Engineer: This site on the putative regulatory protein DBX63_05955, from the Terrabacteria group, offers a greasy strand and a helix studded with alanines. How does a nanobody grip such small side chains while satisfying the polar backbone nearby?

The target sequence: MAVRLVNVGFGNVVAASRIIAIVAPDSAPAKRVVQEARERSRLIDASHGRRTRAVVVMDSMHVVLSALQPETLAGRVAAETD

The starting nanobody: EVQLVESGGGTVQPGGSLRLSCEVSGTISGIIVMGWDRQAPGKQRELVATINSDGFKNYADSVKGRFAISRDKDKNTVYLEMNNLKPEDTAVYYCDVFRPVGSPRVYVRSWGQGTQVTVSS

This is the structural model for those sequences.
Amino acid sequence: MAVRLVNVGFGNVVAASRIIAIVAPDSAPAKRVVQEARERSRLIDASHGRRTRAVVVMDSMHVVLSALQPETLAGRVAAETD
Amino acid sequence: EVQLVESGGGTVQPGGSLRLSCEVSGTISGIIVMGWDRQAPGKQRELVATINSDGFKNYADSVKGRFAISRDKDKNTVYLEMNNLKPEDTAVYYCDVFRPVGSPRVYVRSWGQGTQVTVSS
């Protein structure tokens, strides 16, 4: 079975089919999701100190912070190739 | 806010064919990817096929050449034609869509309730 991987920055990858949401970080709901993931030790910071531009929610309820824009990540989910 | 309704599942003998349908209704601003996943008992859900808004199609290796995904652009309906079915294709098949919503734009995936496909001799 082939698993399509999406690069979320700095060599970090997640399975495209396991992404359930991609949101911008600035809203109160996004901040709440990030804080809840942090409190439950489910936050993965893939921004490497750069400005977070996207919050990626996984089907495991892990939350990934990415320095890539939501539109860029969504395009990679839709793409036929990496 | 969207609803996905799968149909077309059933029981067939090995070598048989089925055509699954999924109708997506509700408030939709645009669909980026539609697809089918399946989950057999005790196994993880796996991707079966996808079709994006440009019409590009992807298939899992296990179904390539036997399954065909297609989309009715007028109705936001996606189909999966399954030919030469094998017992290992037995699973619950889920339709899924990945789409933008809201302002500012967010991207979300939604799944239907699933339809059972059983291939038995």
């Amino acid at each position: 079975m082939a698993v399509r991987l999406v690069n979320v920055g700095f060599g970090n990858v997640v399975a495209a089919s396991r992404i359930i949401a991609i949101v911008a970080p600035d809203s109160a709901p996004a901040k709440r999701v990030v804080q809840e993931a942090r409190e439950r030790s489910r936050l993965i910071d893939a921004s490497h100190g750069r400005r977070t531009r996207a919050v990626v929610v996984m089907d495991s309820m892990h939350v990934v912070l990415s320095a890539l824009q939501p539109e860029t990540l969504a395009g990679r989910v839709a793409a036929e190739t990496d | 806010e969207v609803q996905l309704v799968e149909s077309g599942g059933g029981t067939v003998q090995p070598g048989g064919s089925l055509r699954l349908s999924c109708e997506v209704s509700g408030t939709i601003s645009g669909i980026i990817v539609m697809g089918w996943d399946r989950q057999a008992p005790g196994k993880q859900r796996e991707l079966v096929a996808t079709i994006n808004s440009d019409g590009f199609k992807n298939y899992a290796d296990s179904v390539k050449g036997r399954f065909a995904i297609s989309r009715d652009k007028d109705k936001n309906t996606v189909y999966l034609e399954m030919n030469n079915l094998k017992p290992e294709d037995t699973a619950v098949y889920y339709c899924d869509v990945f789409r933008p919503v809201g302002s500012p734009r967010v991207y979300v995936r939604s799944w239907g309730q699933g339809t059972q496909v059983t291939v038995s001799s």

Analyst: Every structure and binding effect here is a prediction from modelling, never a measurement. Numbering runs sequentially along each chain, not by an antibody scheme. Substitutions are always in the binder, and the residues they touch are the target's.

Engineer: Take N58K, Y107V and R109W. Asn58 in CDR2 grazes Ala79 and Glu80. In CDR3, Tyr107 pairs its backbone with Ile22 and rests against Ile22, Pro70, Glu71 and Ala74. Arg109 pairs with and leans on Ile20, and hydrogen-bonds to the backbone of Ala16 and Ile19. Will this candidate bind worse?

Analyst: Yes, far worse in the prediction, with no reliable pose. Valine may be too short to reach the helix, and tryptophan cannot mimic arginine's spread of hydrogen-bond donors. The start remains the working design.

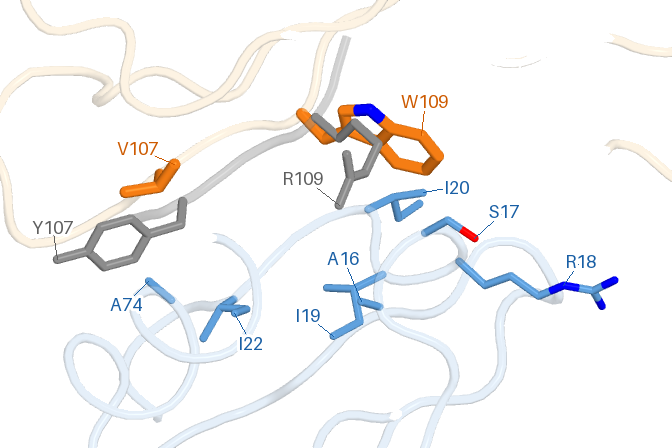
R109W and Y107V laid onto the earlier pose near target Ala16, Ile20 and Ile22, with old side chains gray, new ones orange and the target blue. Each close-up shows one of several predicted models, with close polar atoms joined by dashes; only those that persist from model to model count as bonds in the text.

Engineer: How would you characterise the impact of N58R with F98Y on the bound state? Phe98, in CDR3, lies against Ile22, Ala74 and Val77.

Analyst: It is predicted to be strongly destabilised, and no convincing arrangement emerges. A hydroxyl among those nonpolar groups may lack a partner, though Arg58 could also be responsible.

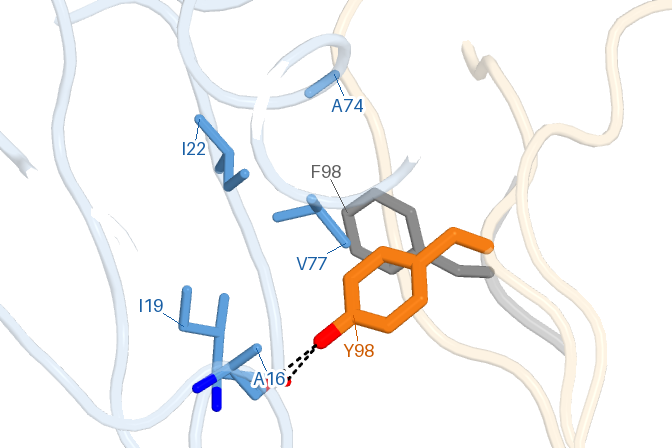
F98Y beside target Ile22, Ala74 and Val77.

Engineer: Label V33F, N52I and Y107W as gain, loss or neutral. Val33 in CDR1 touches Ala78, and Asn52 in CDR2 hydrogen-bonds to that alanine's backbone.

Analyst: A large predicted loss, without a dependable pose. Isoleucine's side chain cannot make that bond, and the two bigger rings may crowd the helix.

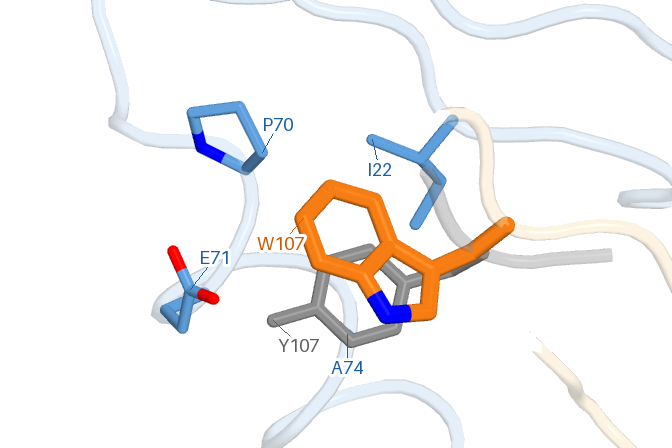
Y107W beside target Ile22, Pro70, Glu71 and Ala74.

Engineer: Would I32L with Y107F be a step backward? Ile32, in CDR1, also sits on Ala78.

Analyst: No, a predicted step forward, and this becomes the working design. Leu32 meets Ala74 instead, while Phe107 keeps all the tyrosine's contacts. The hydroxyl seems dispensable, and leucine's different branching may fit the helix better, but their effects are not separated.

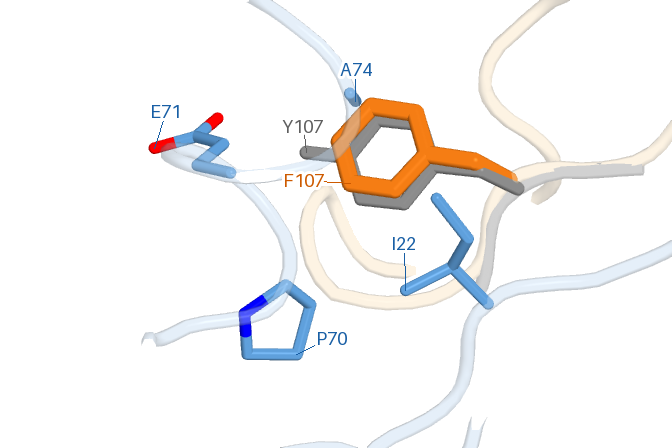
Y107F beside target Ile22, Pro70, Glu71 and Ala74.

Engineer: Should I prioritize F56Q, Y59V and R109Y? In CDR2, Phe56 leans on Glu80, and Tyr59 brushes Met1 and Ala2. Arg109 retains its bonds and now touches Ser17 too.

Analyst: No, expected binding falls steeply, and the modelled placement is unreliable. Losing arginine's bonds to the target backbone is a plausible cause, as is removing two aromatic rings from CDR2.

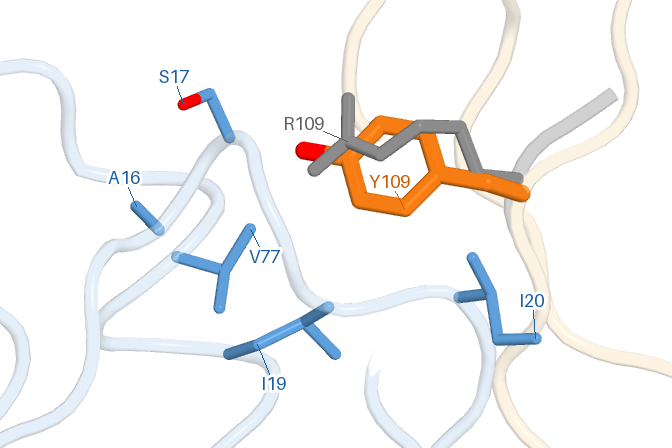
R109Y beside target Ala16, Ser17, Ile19 and Ile20.

Engineer: Is the V33L, V106T, F107Y candidate going to bind worse? Val33 touches Ala78, Val106 in CDR3 touches Val23, and Phe107 spans the strand and helix.

Analyst: No, it is predicted to bind better and takes over as the working design. Leu33 stays on Ala78, Thr106 only skims Ile22 and Val23, and Tyr107 keeps the backbone pairing and helix contacts, though not the packing on Ile22. Binder Arg105 trades packing on Ala24 for a hydrogen bond to Gln69. That bond or leucine's longer reach may help.

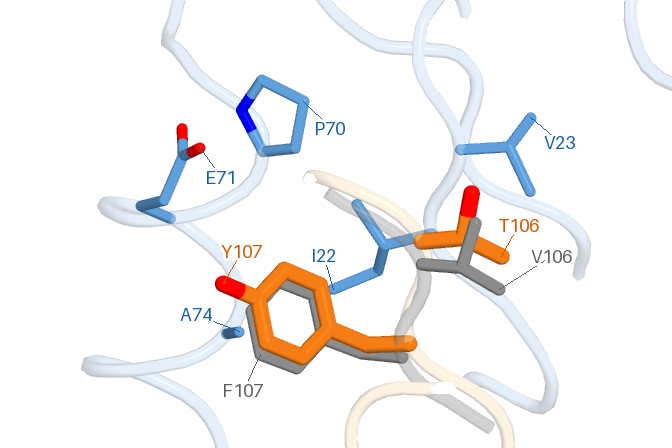
F107Y and V106T beside target Ile22, Val23, Pro70 and Ala74.

Engineer: What do L33F, F56L and N58Y do to the bound state? Leu33 contacts Ala78, Phe56 contacts Glu80, and Asn58 now rests on Met1.

Analyst: They destabilise it greatly in the model. Phe33 adds Val77 and Tyr58 reaches Arg4, but Leu56 hardly meets Glu80, and binder Asp61 loses its packing and hydrogen bond with Met1. The new contacts apparently fail to repay those lost.

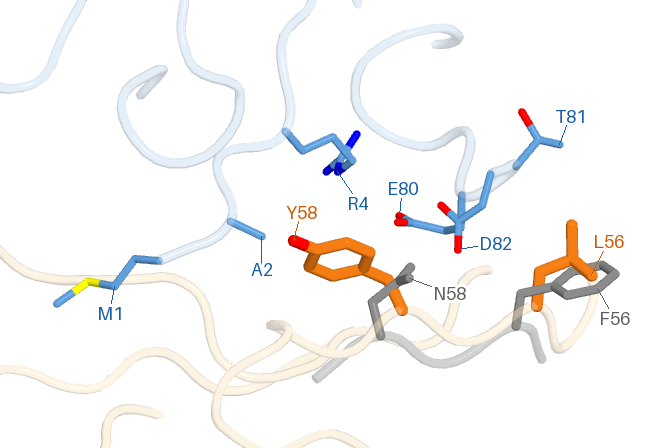
N58Y and F56L beside target Met1, Arg4 and Glu80.

Engineer: Gain, loss or neutral for L33I, N58S and R105K? Besides the Ala78 and Met1 contacts, this involves CDR3's Arg105, which bonds to Ala24 and Gln69, lies along Pro70 and Glu71, and forms a salt bridge with Glu71.

Analyst: A predicted loss. Ile33 just grazes Val77, Ser58 brushes Met1 and Asp82, and Lys105 barely reaches Pro70, although binder Phe56 picks up Asp82. All three substituted positions loosen, and keeping the charge at 105 does not appear to preserve arginine's contacts.

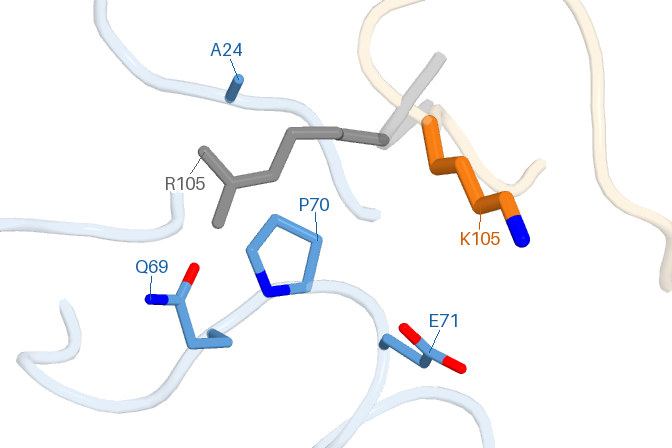
R105K beside target Ala24, Gln69, Pro70 and Glu71.

Engineer: Would L32I with Y107W set the binder back? Leu32 covers Ala74, and Tyr107 lies against Pro70, Glu71 and Ala74.

Analyst: Yes, predicted binding worsens sharply, leaving no trustworthy pose. The starting design holds a pose with Ile32, so suspicion falls more on tryptophan, which may be too broad for this spot.

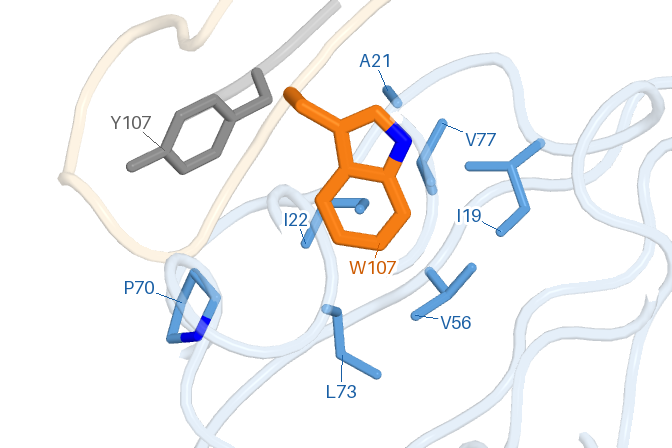
Y107W laid onto the earlier pose near target Ile22, Pro70 and Leu73.

Engineer: Does F98Y, Y107Q and R109K deserve priority? Phe98 and Tyr107 both lean on the helix, while Arg109 bonds to Ala16, Ile19 and Ile20.

Analyst: No, expected binding drops heavily and the pose is uncertain. Adding polar groups at two packing positions while removing arginine's guanidinium group could weaken several holds at once.

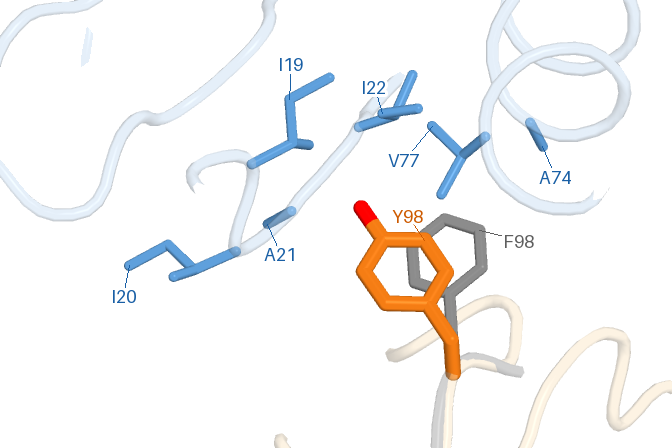
F98Y laid onto the earlier pose near target Ile22, Ala74 and Val77.

Engineer: Will D54F with R109K bind worse? Asp54, in CDR2, has no steady contact, and Arg109 has the bonds just described.

Analyst: Yes, much worse by prediction, with no settled placement. Lysine keeps the charge, but its single amine may not bridge two backbone carbonyls as arginine can. Phe54 cannot be ruled out as a cause.

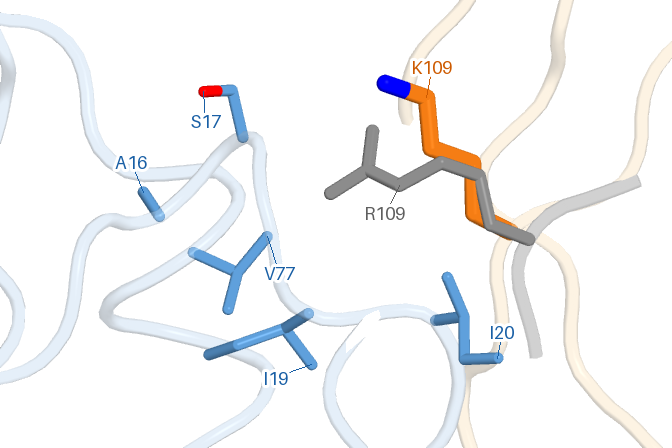
R109K laid onto the earlier pose near target Ala16, Ile19 and Ile20.

Engineer: How do D54R and Y59L affect the bound state? Asp54 stands clear of the target, and Tyr59 only brushes Met1.

Analyst: It is predicted to be stabilised, making this the working design. Arg54 still has no lasting partner and Leu59 still just brushes Met1, so the contacts do not explain it. Reversing the charge might suit the target's acidic tail, but that is conjecture.

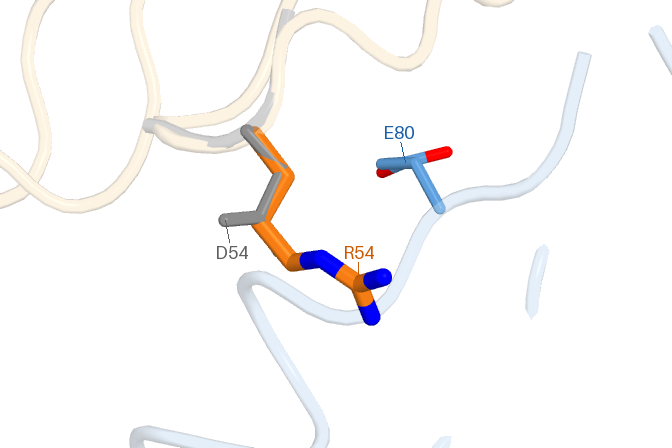
D54R with target Glu80.

Engineer: How would you label L33E, F56G and R105S? Leu33 sits on Ala78, Phe56 now on Thr81, and Arg105 on Ala24, Pro70 and Glu71.

Analyst: A heavy predicted loss, despite new bonds. Glu33 forms a salt bridge with Arg4 and touches Val77, while Ser105 bonds to Ala24 and Glu71 and touches Pro70. Gly56 loses contact, and binder Phe98 leaves Ala74 for Ile19. The polar gains probably cannot offset the disturbed nonpolar packing.

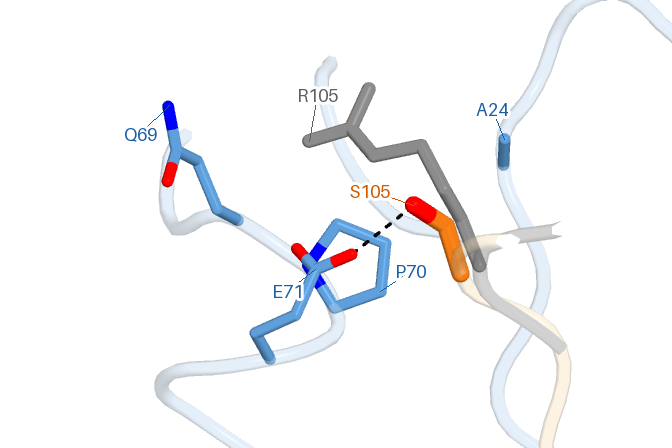
R105S beside target Ala24, Pro70 and Glu71.

Engineer: Are L33I, N52Y and K57R a step backward? Leu33 touches Ala78, Asn52 bonds to its backbone and touches Glu80, and Lys57 in CDR2 skims Thr81 and Asp82.

Analyst: Yes, a long one in the model, and the pose shifts. Ile33 moves to Ala16 and Val77, Tyr52 to Arg4 and Ala16, and Arg57 has no steady partner. Binder Arg45 loses its bond to Arg18, and Phe98 leaves Ala74. Giving up both holds on Ala78 may let the nanobody slide.

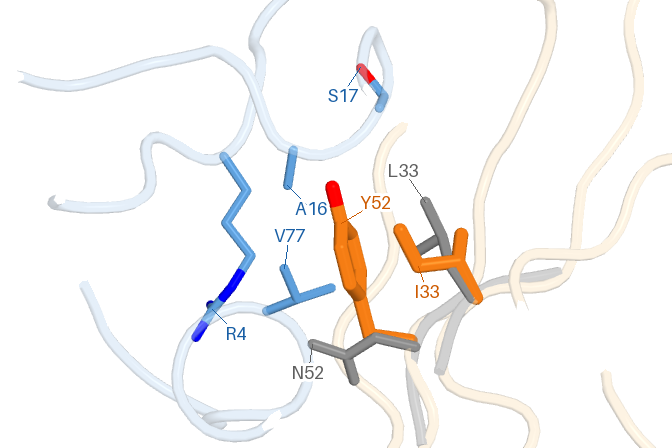
N52Y and L33I near target Arg4, Ala16 and Val77, with the old binder laid onto the new pose.

Engineer: Should I prioritize L59F with Y107I? Leu59 hardly reaches Met1, while Tyr107 pairs with Ile22 and rests on the helix.

Analyst: No, computed binding falls a long way, and the nanobody docks differently. Phe59 has no steady contact, and Ile107 meets target Ile20, Val23 and Val57, without the Ile22 pairing. Being hydrophobic seems insufficient at 107, where a flat ring may set the orientation.

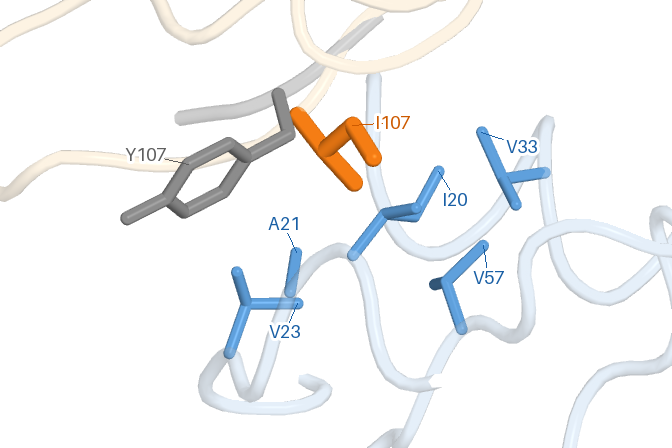
Y107I near target Ile20, Val23 and Val57, with the old binder laid onto the new pose.

Engineer: Is T50R, R105S and Y107W going to bind worse? Thr50 in CDR2 has no steady contact, while Arg105 and Tyr107 share Pro70 and Glu71.

Analyst: Yes, far worse in the prediction, with no credible pose. That matches the other Trp107 candidates and suggests crowding, though tryptophan never appears as the only substitution.

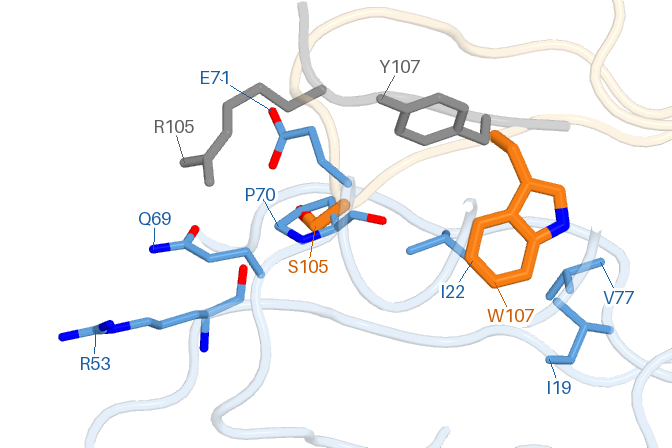
Y107W and R105S laid onto the earlier pose near target Ile22, Pro70 and Glu71.

Engineer: Which design comes out best overall?

Analyst: The one carrying I32L, V33L, D54R, Y59L and V106T, with Tyr107 restored. Its modelled interface is confident, and it is predicted to bind far better than the start.

Its sequence: EVQLVESGGGTVQPGGSLRLSCEVSGTISGILLMGWDRQAPGKQRELVATINSRGFKNLADSVKGRFAISRDKDKNTVYLEMNNLKPEDTAVYYCDVFRPVGSPRTYVRSWGQGTQVTVSS

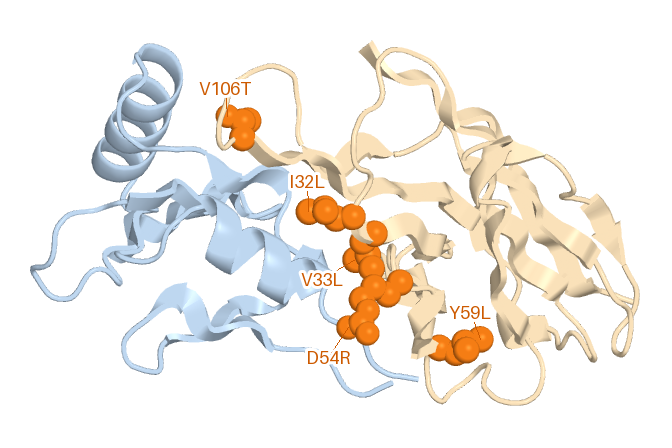
The whole final complex, with the target pale blue, the binder pale orange and side chains that differ from the start as orange spheres.

Engineer: So what does this target want from a binder?

Analyst: The predictions favor a CDR3 that pairs its backbone with the target's strand at Ile20 and Ile22. In the binder, they favor tyrosine or phenylalanine at 107 against the helix, phenylalanine at 98 between strand and helix, and arginine at 109 to reach the backbone of target Ala16 and Ile19. Binder Leu32 and Leu33 cover the helix alanines, Asn52 bonds to target Ala78, Phe56 and Asn58 meet the target's two ends, and Arg105 lies over target Pro70 and Glu71.

They disfavor candidates with tryptophan or a nonaromatic residue at 107, tyrosine at 98, bulk at 52, or replacements for Arg109, even lysine. Since substitutions always come in groups, each preference remains an inference.